Designing a minibinder against a PepSY domain-containing protein

The surface this binder covers takes in one face of a helix, a neighbouring strand and a largely hydrophobic stretch at the start of the target chain. The target is a PepSY domain-containing protein from Thermotogota, possibly a single domain of it, and the binder has 76 residues in three helices. All structures and outcomes here are computed predictions, so experiments might show something different.

Target: MLLLLALMSTYSLSLVREASIVLHLRLENTLKYITVESALKVLAFSRDHQKPVELELNGYLLKTYKDGNKWYIKIEKDGIREIYSE

Starting binder: NPEEESNARARTIIEFIEWLLDQGDPRSVLIAALTLMALIRKRLEEGVENEEIERRIARLAPRVTRDARRAAAEAQ

Predicted complex (target, then binder):
Amino acid sequence: MLLLLALMSTYSLSLVREASIVLHLRLENTLKYITVESALKVLAFSRDHQKPVELELNGYLLKTYKDGNKWYIKIEKDGIREIYSE
Amino acid sequence: NPEEESNARARTIIEFIEWLLDQGDPRSVLIAALTLMALIRKRLEEGVENEEIERRIARLAPRVTRDARRAAAEAQ
């Protein structure tokens, strides 16, 4: 617990600075676009590694699952759900 | 067991972050950084402690910082 608290404090400050630089590339409407892009990468990871991922990012719950021979990702916020596949 | 399930999810998320960093492009590095922050926040909220996972997170943080710094330099 103490290690994670120390990491959160130090990492948050460094991350804000570095993330601001990286996000400079495309900032407007970025949270929605970044969340969708993150979901696509989670789906690619799950497909390549055959592992389900459950992750909450920017208020969205991202969950991958396999159904048949295909992998799907559910993106959910405030009860609204979207499902994608590749 | 909820703690074991949380640890399993965390290990998979750590693998995902490492995979993103291996991609190396600025967007993958950004997503890795956001994901690491989300992982740390979630573990603190759950109150779950695991020495292996905390050690792996501690190693990931400086790697993410270095890669983000490199990505920012390349954007100039």

Each trial edits the best binder so far, called the incumbent. Edits are carried forward only when the variant becomes the new incumbent.

1. The binder's Ser28 hydrogen-bonds to the target's Lys41 from helix 2, and its Ala72 rests on target Ile21 from helix 3. Which is predicted to bind more tightly, the S28D and A72W variant or the incumbent?

Result: Neither; they look equivalent, and the incumbent stays. Asp28 forms a salt bridge with target Lys41, and Trp72 spans target Ile21 and His24. Plausible new contacts need not add up to a gain.

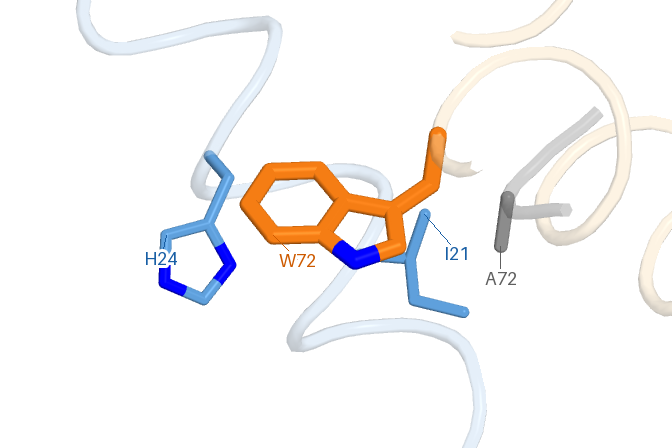
A72W beside target Ile21 and His24, with the old side chain gray, the new one orange and target residues blue. Each close-up shows one of several predicted models, with close polar atoms joined by dashes; the description keeps to bonds found in a majority of the models.

2. The binder's Leu36, in helix 2, lies against target Tyr11, while its loop residue Glu49 touches target Met1 and hydrogen-bonds to that residue's backbone. Is the L36P and E49D variant going to bind worse?

Result: No, about equally in the prediction, so neither edit is kept. Both new residues preserve the old contacts, and binder Ile40 gains target Leu7. Proline usually strains a helix, but this pair shows no net cost.

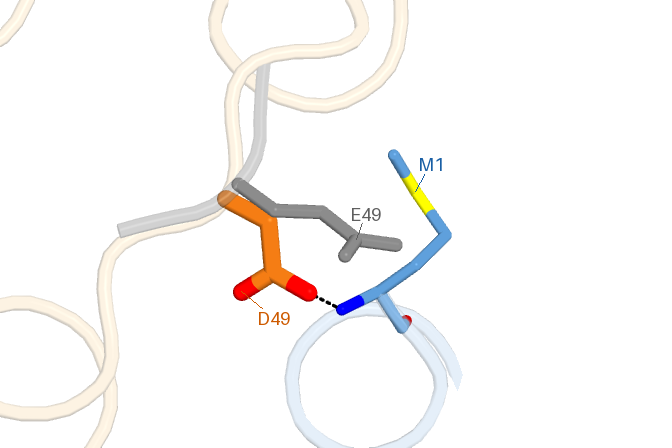
E49D beside target Met1.

3. In binder helix 2, Ala33 grazes the target's Tyr11 and Leu15, and Ala38 just reaches the target strand at Leu55, Glu56 and Leu57. What would you expect A33I and A38L to do to binding?

Result: Probably weaken it, by the prediction, and both are dropped. Leu38 settles against target Leu57, while Ile33 only brushes target Ala19. Other contacts appear along helix 2, so the added bulk may push it into a less favorable fit.

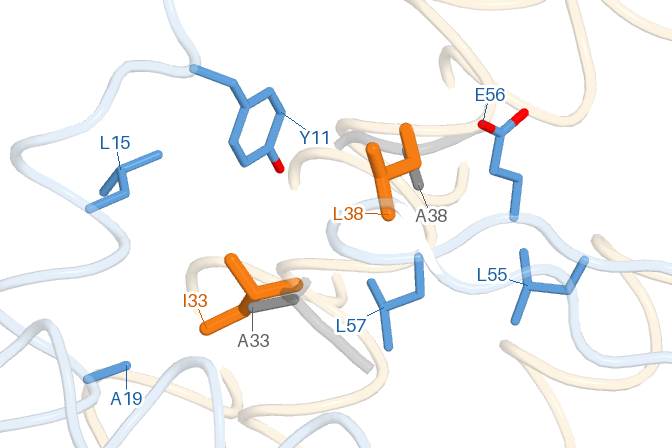
A38L and A33I with target Tyr11, Leu15, Ala19, Leu55, Glu56 and Leu57.

4. Phe16, in binder helix 1, nestles against the target's Lys41, Val42 and Phe45, and binder Ser28 hydrogen-bonds to the same lysine. Would F16Q with S28E bind any differently from the incumbent?

Result: Yes, it is predicted to bind far more weakly and is discarded. The variant cannot be placed reliably on the target, so its contacts are unknown. Losing an aromatic ring from a hydrophobic patch is the likely cause, though S28E may contribute.

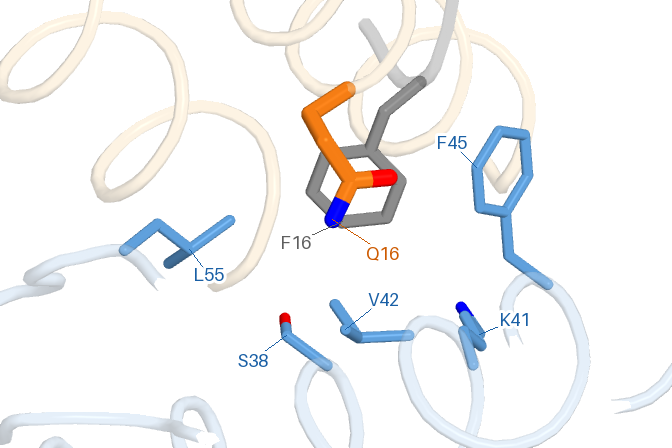
F16Q with target Ser38, Lys41, Val42, Phe45 and Leu55.

5. In binder helix 2, Ala33 lightly touches target Tyr11 and Leu15, and Thr35 sits on target Leu55. Do A33S and T35V make a stronger binder or a weaker one?

Result: A stronger one, as modelled, and it becomes the incumbent. Ser33 makes a backbone hydrogen bond to target Tyr11 and lies against target Leu15. Val35 still meets target Leu55, with a methyl group in place of threonine's hydroxyl. That plausibly suits a leucine neighbour, but either edit could supply the gain.

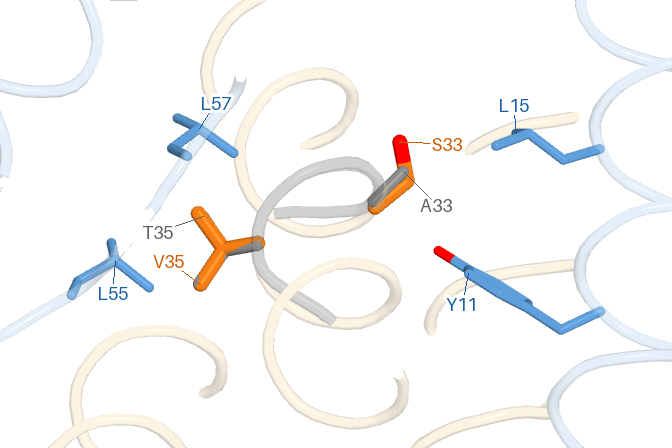
T35V and A33S with target Tyr11, Leu15, Leu55 and Leu57.

6. Neither Gln23 in binder helix 1 nor Glu45 in helix 2 has a lasting contact with the target. Compare the Q23L and E45R variant with the incumbent: which binds more tightly?

Result: The incumbent, by a large predicted margin, and it stays. Leu23 and Arg45 only skim target Lys41 and Glu56, respectively. Binder Lys42 loses its salt bridge to that glutamate, and binder Ile13 comes off target Leu55. A new positive charge one turn from Lys42 may unsettle the contacts along the strand.

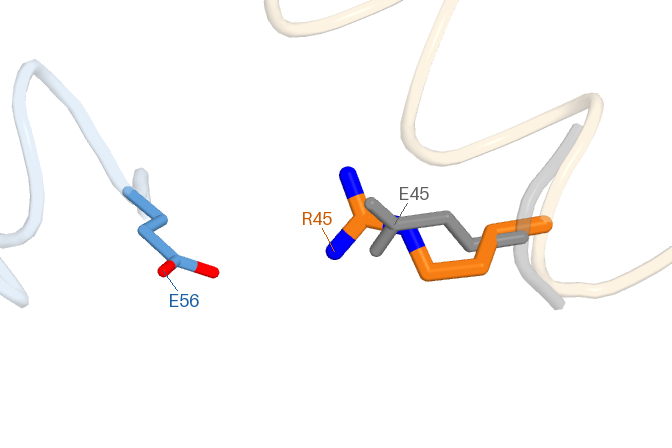
E45R beside target Glu56.

7. Ala68, in binder helix 3, makes only glancing contact with target Leu15. Is the A68I variant going to bind worse?

Result: Yes, it is predicted to, and alanine stays. Ile68 presses on target Glu18, while the binder's Ser33, Leu36 and Met37 all lose contacts with target Tyr11. Binder Arg27 also ends up near the like-charged target Arg26. The larger side chain appears to disturb the fit well beyond its own position.

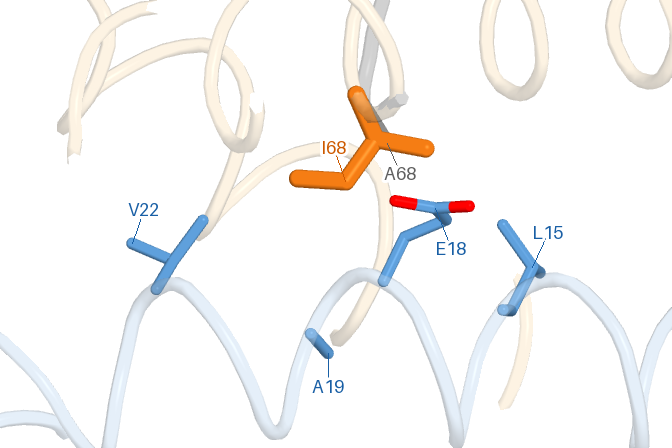
A68I with target Leu15, Glu18, Ala19 and Val22.

8. Arg41, in binder helix 2, leans on target Met8, and Gln76 at the binder's tail has no regular partner. What should R41Q and Q76F do to the strength of binding, if anything?

Result: Probably nothing; predicted binding is about the same and the incumbent stands. Gln41 scarcely reaches target Met8, while Phe76 finds target Ile21. The changes may cancel, or both sites may matter little.

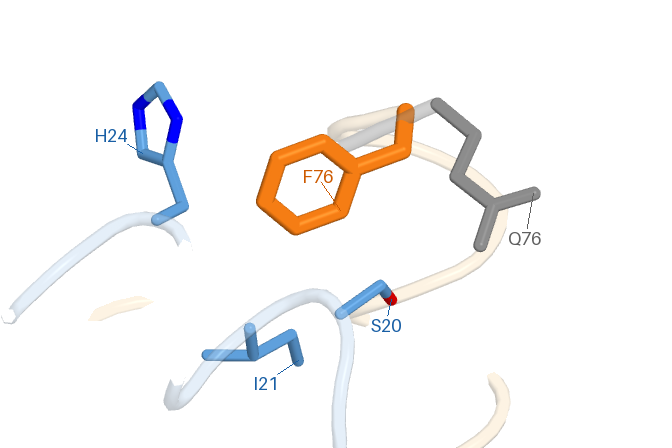
Q76F with target Ser20, Ile21 and His24.

9. In binder helix 3, Glu54 hydrogen-bonds to the backbone of target Met1 and touches target Leu4. Binder Arg69 hydrogen-bonds to target Ser14 and lies along target Glu18. Would E54D with R69A bind any differently?

Result: No, essentially no differently as computed, and neither is retained. Asp54 touches target Leu3 and Leu4, Ala69 grazes target Arg17, and binder Ile57 gains target Leu7. The hydrogen bonds vanish without evident cost, which suggests they contribute little.

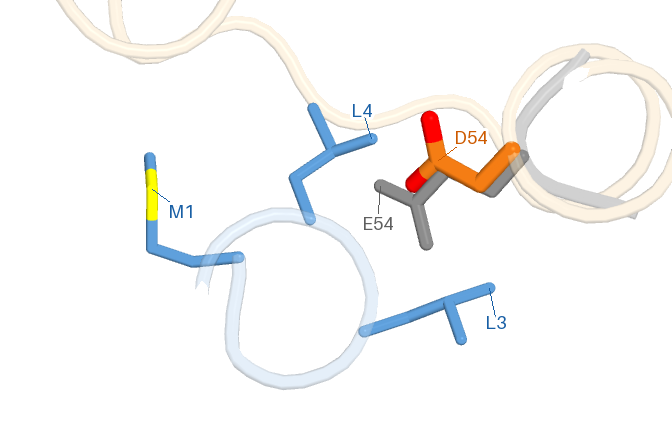
E54D with target Met1, Leu3 and Leu4.

10. Ile13, in binder helix 1, rests on target Leu55, and binder Arg41 on target Met8. Which better describes the I13M and R41Q variant, stronger than the incumbent or weaker?

Result: Much weaker in the prediction, so it is set aside. Met13 reaches target Val53 and Leu55, and Gln41 stays on target Met8. However, binder Arg9 leaves target Glu54, and the bridge from binder Lys42 to target Glu56 breaks. Since R41Q is part of a harmless pair in trial 8, suspicion falls on the longer methionine, which may crowd the strand.

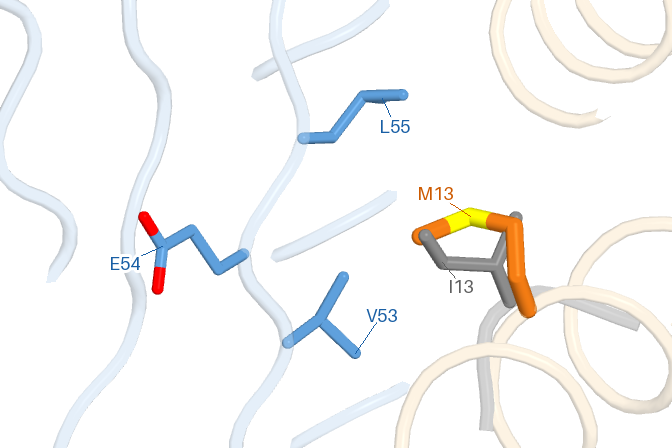
I13M with target Val53, Glu54 and Leu55.

11. Binder Ser33 has a backbone hydrogen bond to target Tyr11 and touches target Leu15. Binder Glu54 bonds to the backbone of target Met1 and touches target Leu4. Which binds more tightly, the S33A and E54D variant or the incumbent?

Result: The incumbent is predicted to, and it remains. Ala33 only brushes target Leu15, and Asp54 keeps just target Leu4. The binder's Leu36, Met37 and Val64 lose target Tyr11, though its Ala61 gains that ring. E54D is tolerated in trial 9, hinting that serine at 33 helps, although this pair does not isolate it.

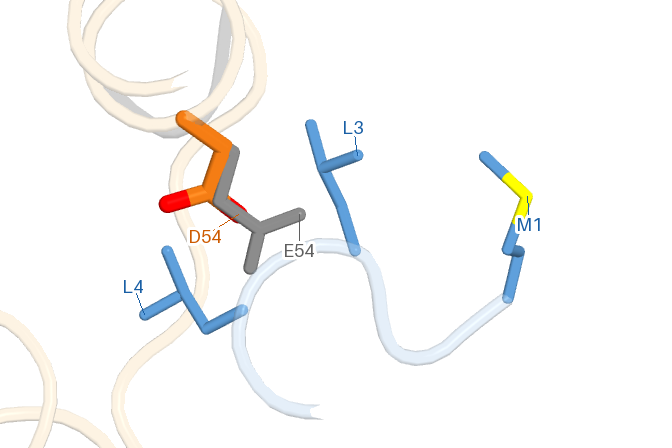
E54D near target Met1, Leu3 and Leu4.

12. Binder Phe16 sits against the target's Lys41, Val42 and Phe45, while Val48, in a binder loop, hardly meets target Met1. Is the F16D and V48F variant going to bind worse?

Result: Yes, far worse by prediction, and it is rejected. No dependable bound arrangement emerges. Aspartate offers little hydrophobic surface and is costly to bury. The parallel with trial 4 points to the loss of Phe16, though each variant carries a second edit.

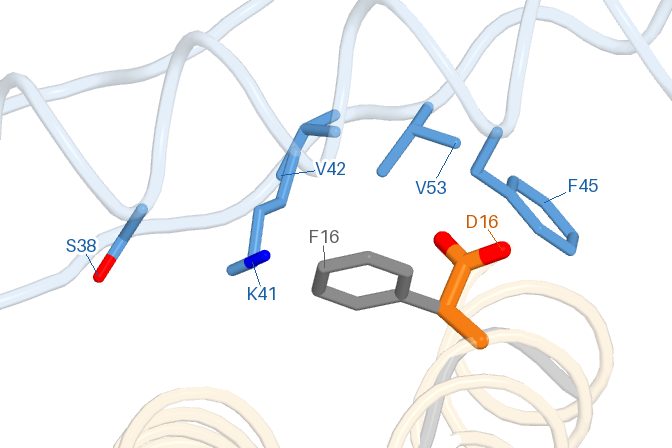
F16D, with the variant laid onto the earlier design's pose, among target Ser38, Lys41, Val42, Phe45 and Val53.

13. Thr12, in binder helix 1, skims the target's Phe45, Pro52 and Val53, and binder Leu36 contacts target Tyr11. What would you expect T12P and L36F to do to binding?

Result: Probably strengthen it; the prediction improves and this variant becomes the incumbent. Pro12 skims the same residues, and Phe36 has no stable partner. Binder Glu15 now lies against target Lys51, and binder Ile31 against target Ile34. Meanwhile the hydrogen bonds from binder Ser33 and Glu54 disappear, and binder Leu44 leaves target Met8. The binder may sit better around the target helix, but the edited residues' own contacts do not explain the gain.

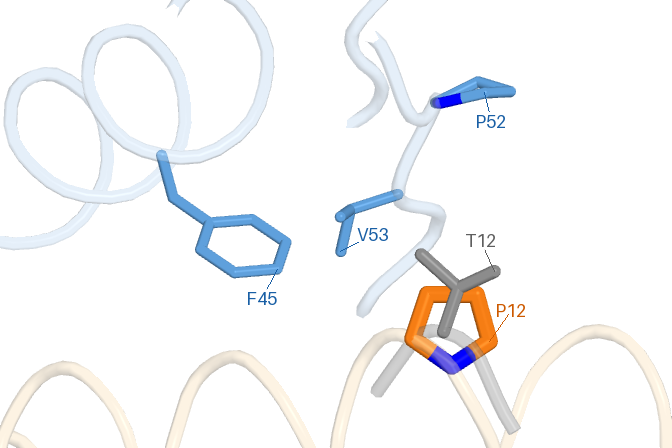
T12P with target Phe45, Pro52 and Val53.

14. Gln23, in binder helix 1, still has no persistent target contact. Would Q23L alone leave binding any different?

Result: No, essentially no different as modelled, and glutamine stays. Leu23 finds no partner either, though binder Trp19 gains target Lys41 and binder Thr65 gains target Tyr11. This points to E45R as the damaging edit in trial 6, bearing in mind that the incumbent has since changed.

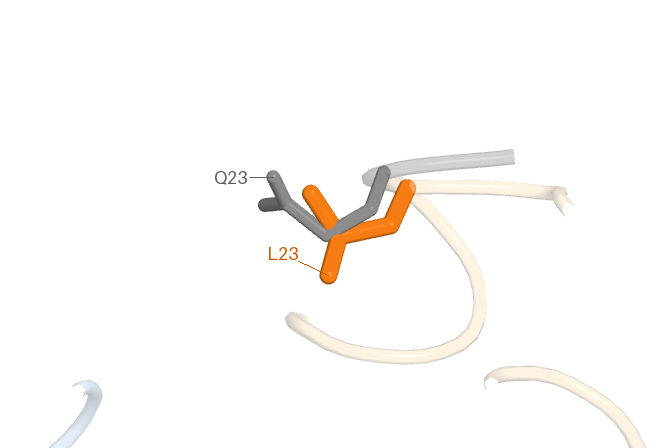
Q23L, with no target residue close enough to be drawn.

15. Glu15, in binder helix 1, lies against target Phe45 and Lys51 and forms a salt bridge with the lysine. Binder Ala68 now has no steady partner. Do E15Q and A68I give a stronger binder or a weaker one?

Result: A far weaker one is predicted, and both edits are dropped. Gln15 keeps its neighbours but, being uncharged, loses the salt bridge. Ile68 meets target Glu18 and Ala19. A68I is harmful alone in trial 7, so the missing charge pair may add to that penalty.

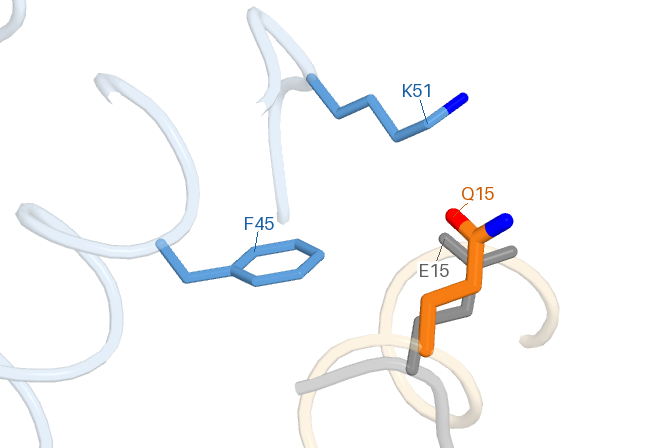
E15Q with target Phe45 and Lys51.

16. Met37 in binder helix 2 and Ala61 in helix 3 make no consistent contact with the target. Compare the M37L and A61L variant with the incumbent: which binds more tightly?

Result: The incumbent does, as computed, and it is kept. Leu37 touches target Ser12, and Leu61 reaches target Leu7 and Tyr11. These contacts do not explain the loss, but once again extra packing on the start of the target chain fails to help.

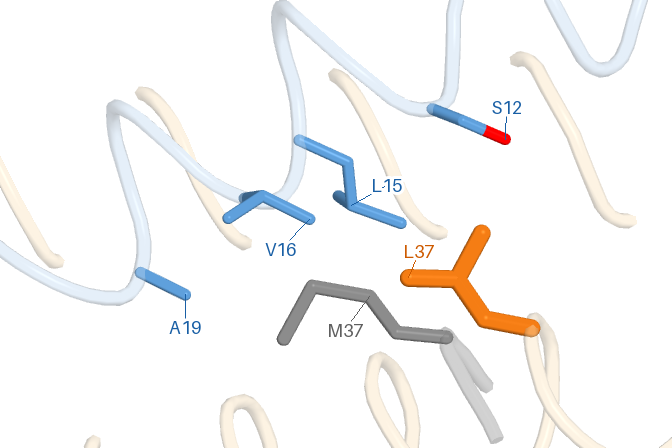
M37L with target Ser12, Leu15, Val16 and Ala19.

17. Binder Met37 touches target Tyr11 and Leu15 in the starting design but has no firm partner in the incumbent. Is the M37N variant going to bind worse?

Result: No, it is predicted to bind better and becomes the incumbent. Asn37 has no firm partner either, but the binder shifts on the target. The gain belongs to this single edit, although no direct contact accounts for it. A smaller, polar side chain may allow a better seating.

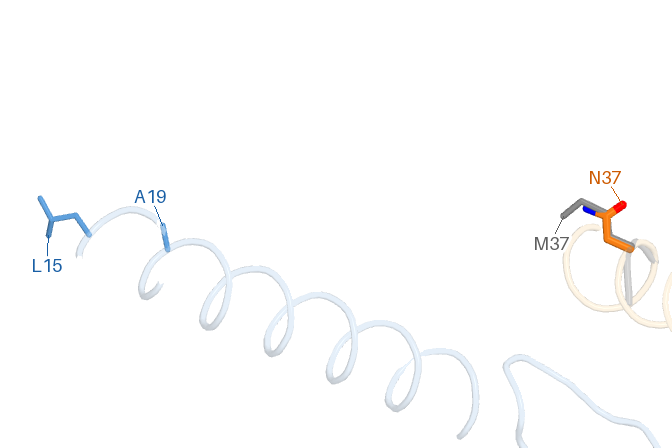
M37N with target Leu15 and Ala19.

18. The ring of binder Phe16 still lies against target Lys41, Val42 and Phe45. What would you expect F16Y to do to binding, if anything?

Result: Probably weaken it, according to the prediction, so phenylalanine stays. Tyr16 keeps those neighbours, adds target Leu55 and hydrogen-bonds to the backbone of target Ser38 and Val42. The binder shifts, and its Val35 moves from target Leu55 to Leu57. Making room for the hydroxyl and stripping its water may cost more than the new bonds repay.

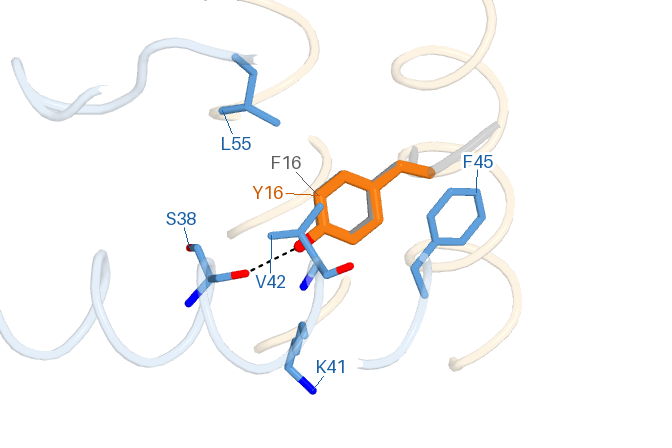
F16Y, with the old binder laid onto the new pose, among target Ser38, Lys41, Val42, Phe45 and Leu55.

19. Binder Ile13 meets the target strand at Leu55. Would the I13V variant bind any differently from the incumbent?

Result: No, predicted binding is essentially unchanged, and isoleucine stays. Val13 still reaches target Leu55, although binder Val35 loses it. Set beside trial 10, this suggests that a compact, branched side chain suits position 13 better than a long one.

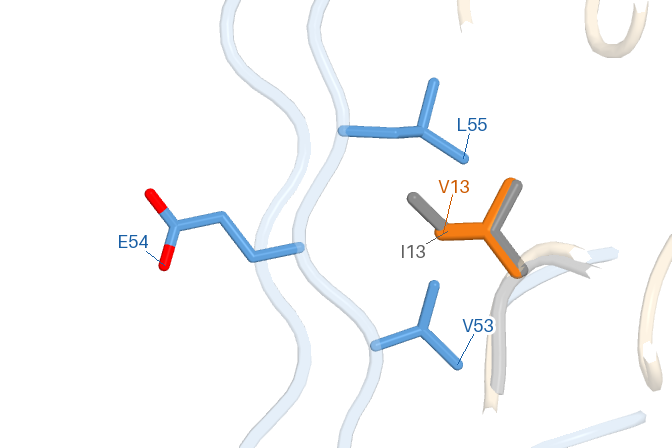
I13V with target Val53, Glu54 and Leu55.

The best design overall comes from trial 17. It carries T12P, A33S, T35V, L36F and M37N, and is predicted to bind far better than the starting binder, with a confidently modelled interface.

Final binder: NPEEESNARARPIIEFIEWLLDQGDPRSVLIASLVFNALIRKRLEEGVENEEIERRIARLAPRVTRDARRAAAEAQ

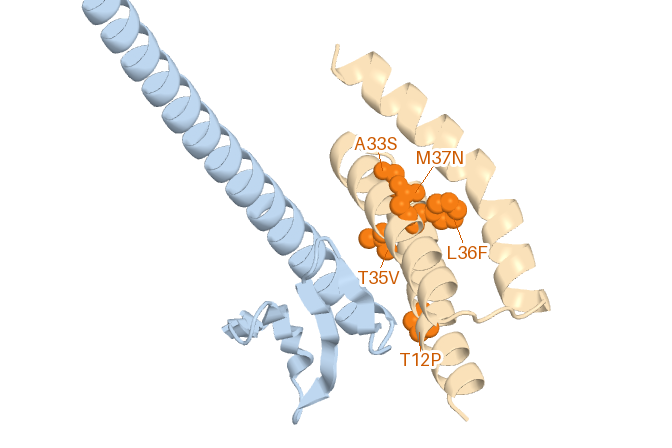
The whole final complex, with the target pale blue, the binder pale orange and the side chains that differ from the start as orange spheres.

The predictions favor a binder whose first two helices grip the target's helix and adjoining strand. At the centre they favor phenylalanine at binder position 16, against target Lys41, Val42 and Phe45, where even tyrosine does worse. Hydrophobic binder residues surround it: Trp19 on target Phe45 and His49, Leu20 on target Lys41, and Ile31 along the target helix from Ile34 to Lys41. Target Leu55 appears to suit compact, branched partners, namely isoleucine or valine at binder position 13 and valine at 35.

Around this core, the favored design pairs binder Glu15 with target Lys51, binder Arg27 with target Glu37 and binder Lys42 with target Glu56, while binder Arg9 lies on target Glu54. Positions 9, 19, 20, 27, 31 and 42 are never edited, so their roles rest on modelled contacts alone. The binder's Asn37 seems to help indirectly, and its Pro12, Ser33, Val35 and Phe36 arrive in favorable pairs without individual credit.

The predictions argue against polar replacements for binder Phe16 and against isoleucine at 68. With less certainty, because the edits come paired, they also disfavor methionine at 13, a neutral residue at 15, arginine at 45 and added bulk at 33 and 38. New contacts with the start of the target chain bring no dependable benefit, and the best design holds no steady contact there.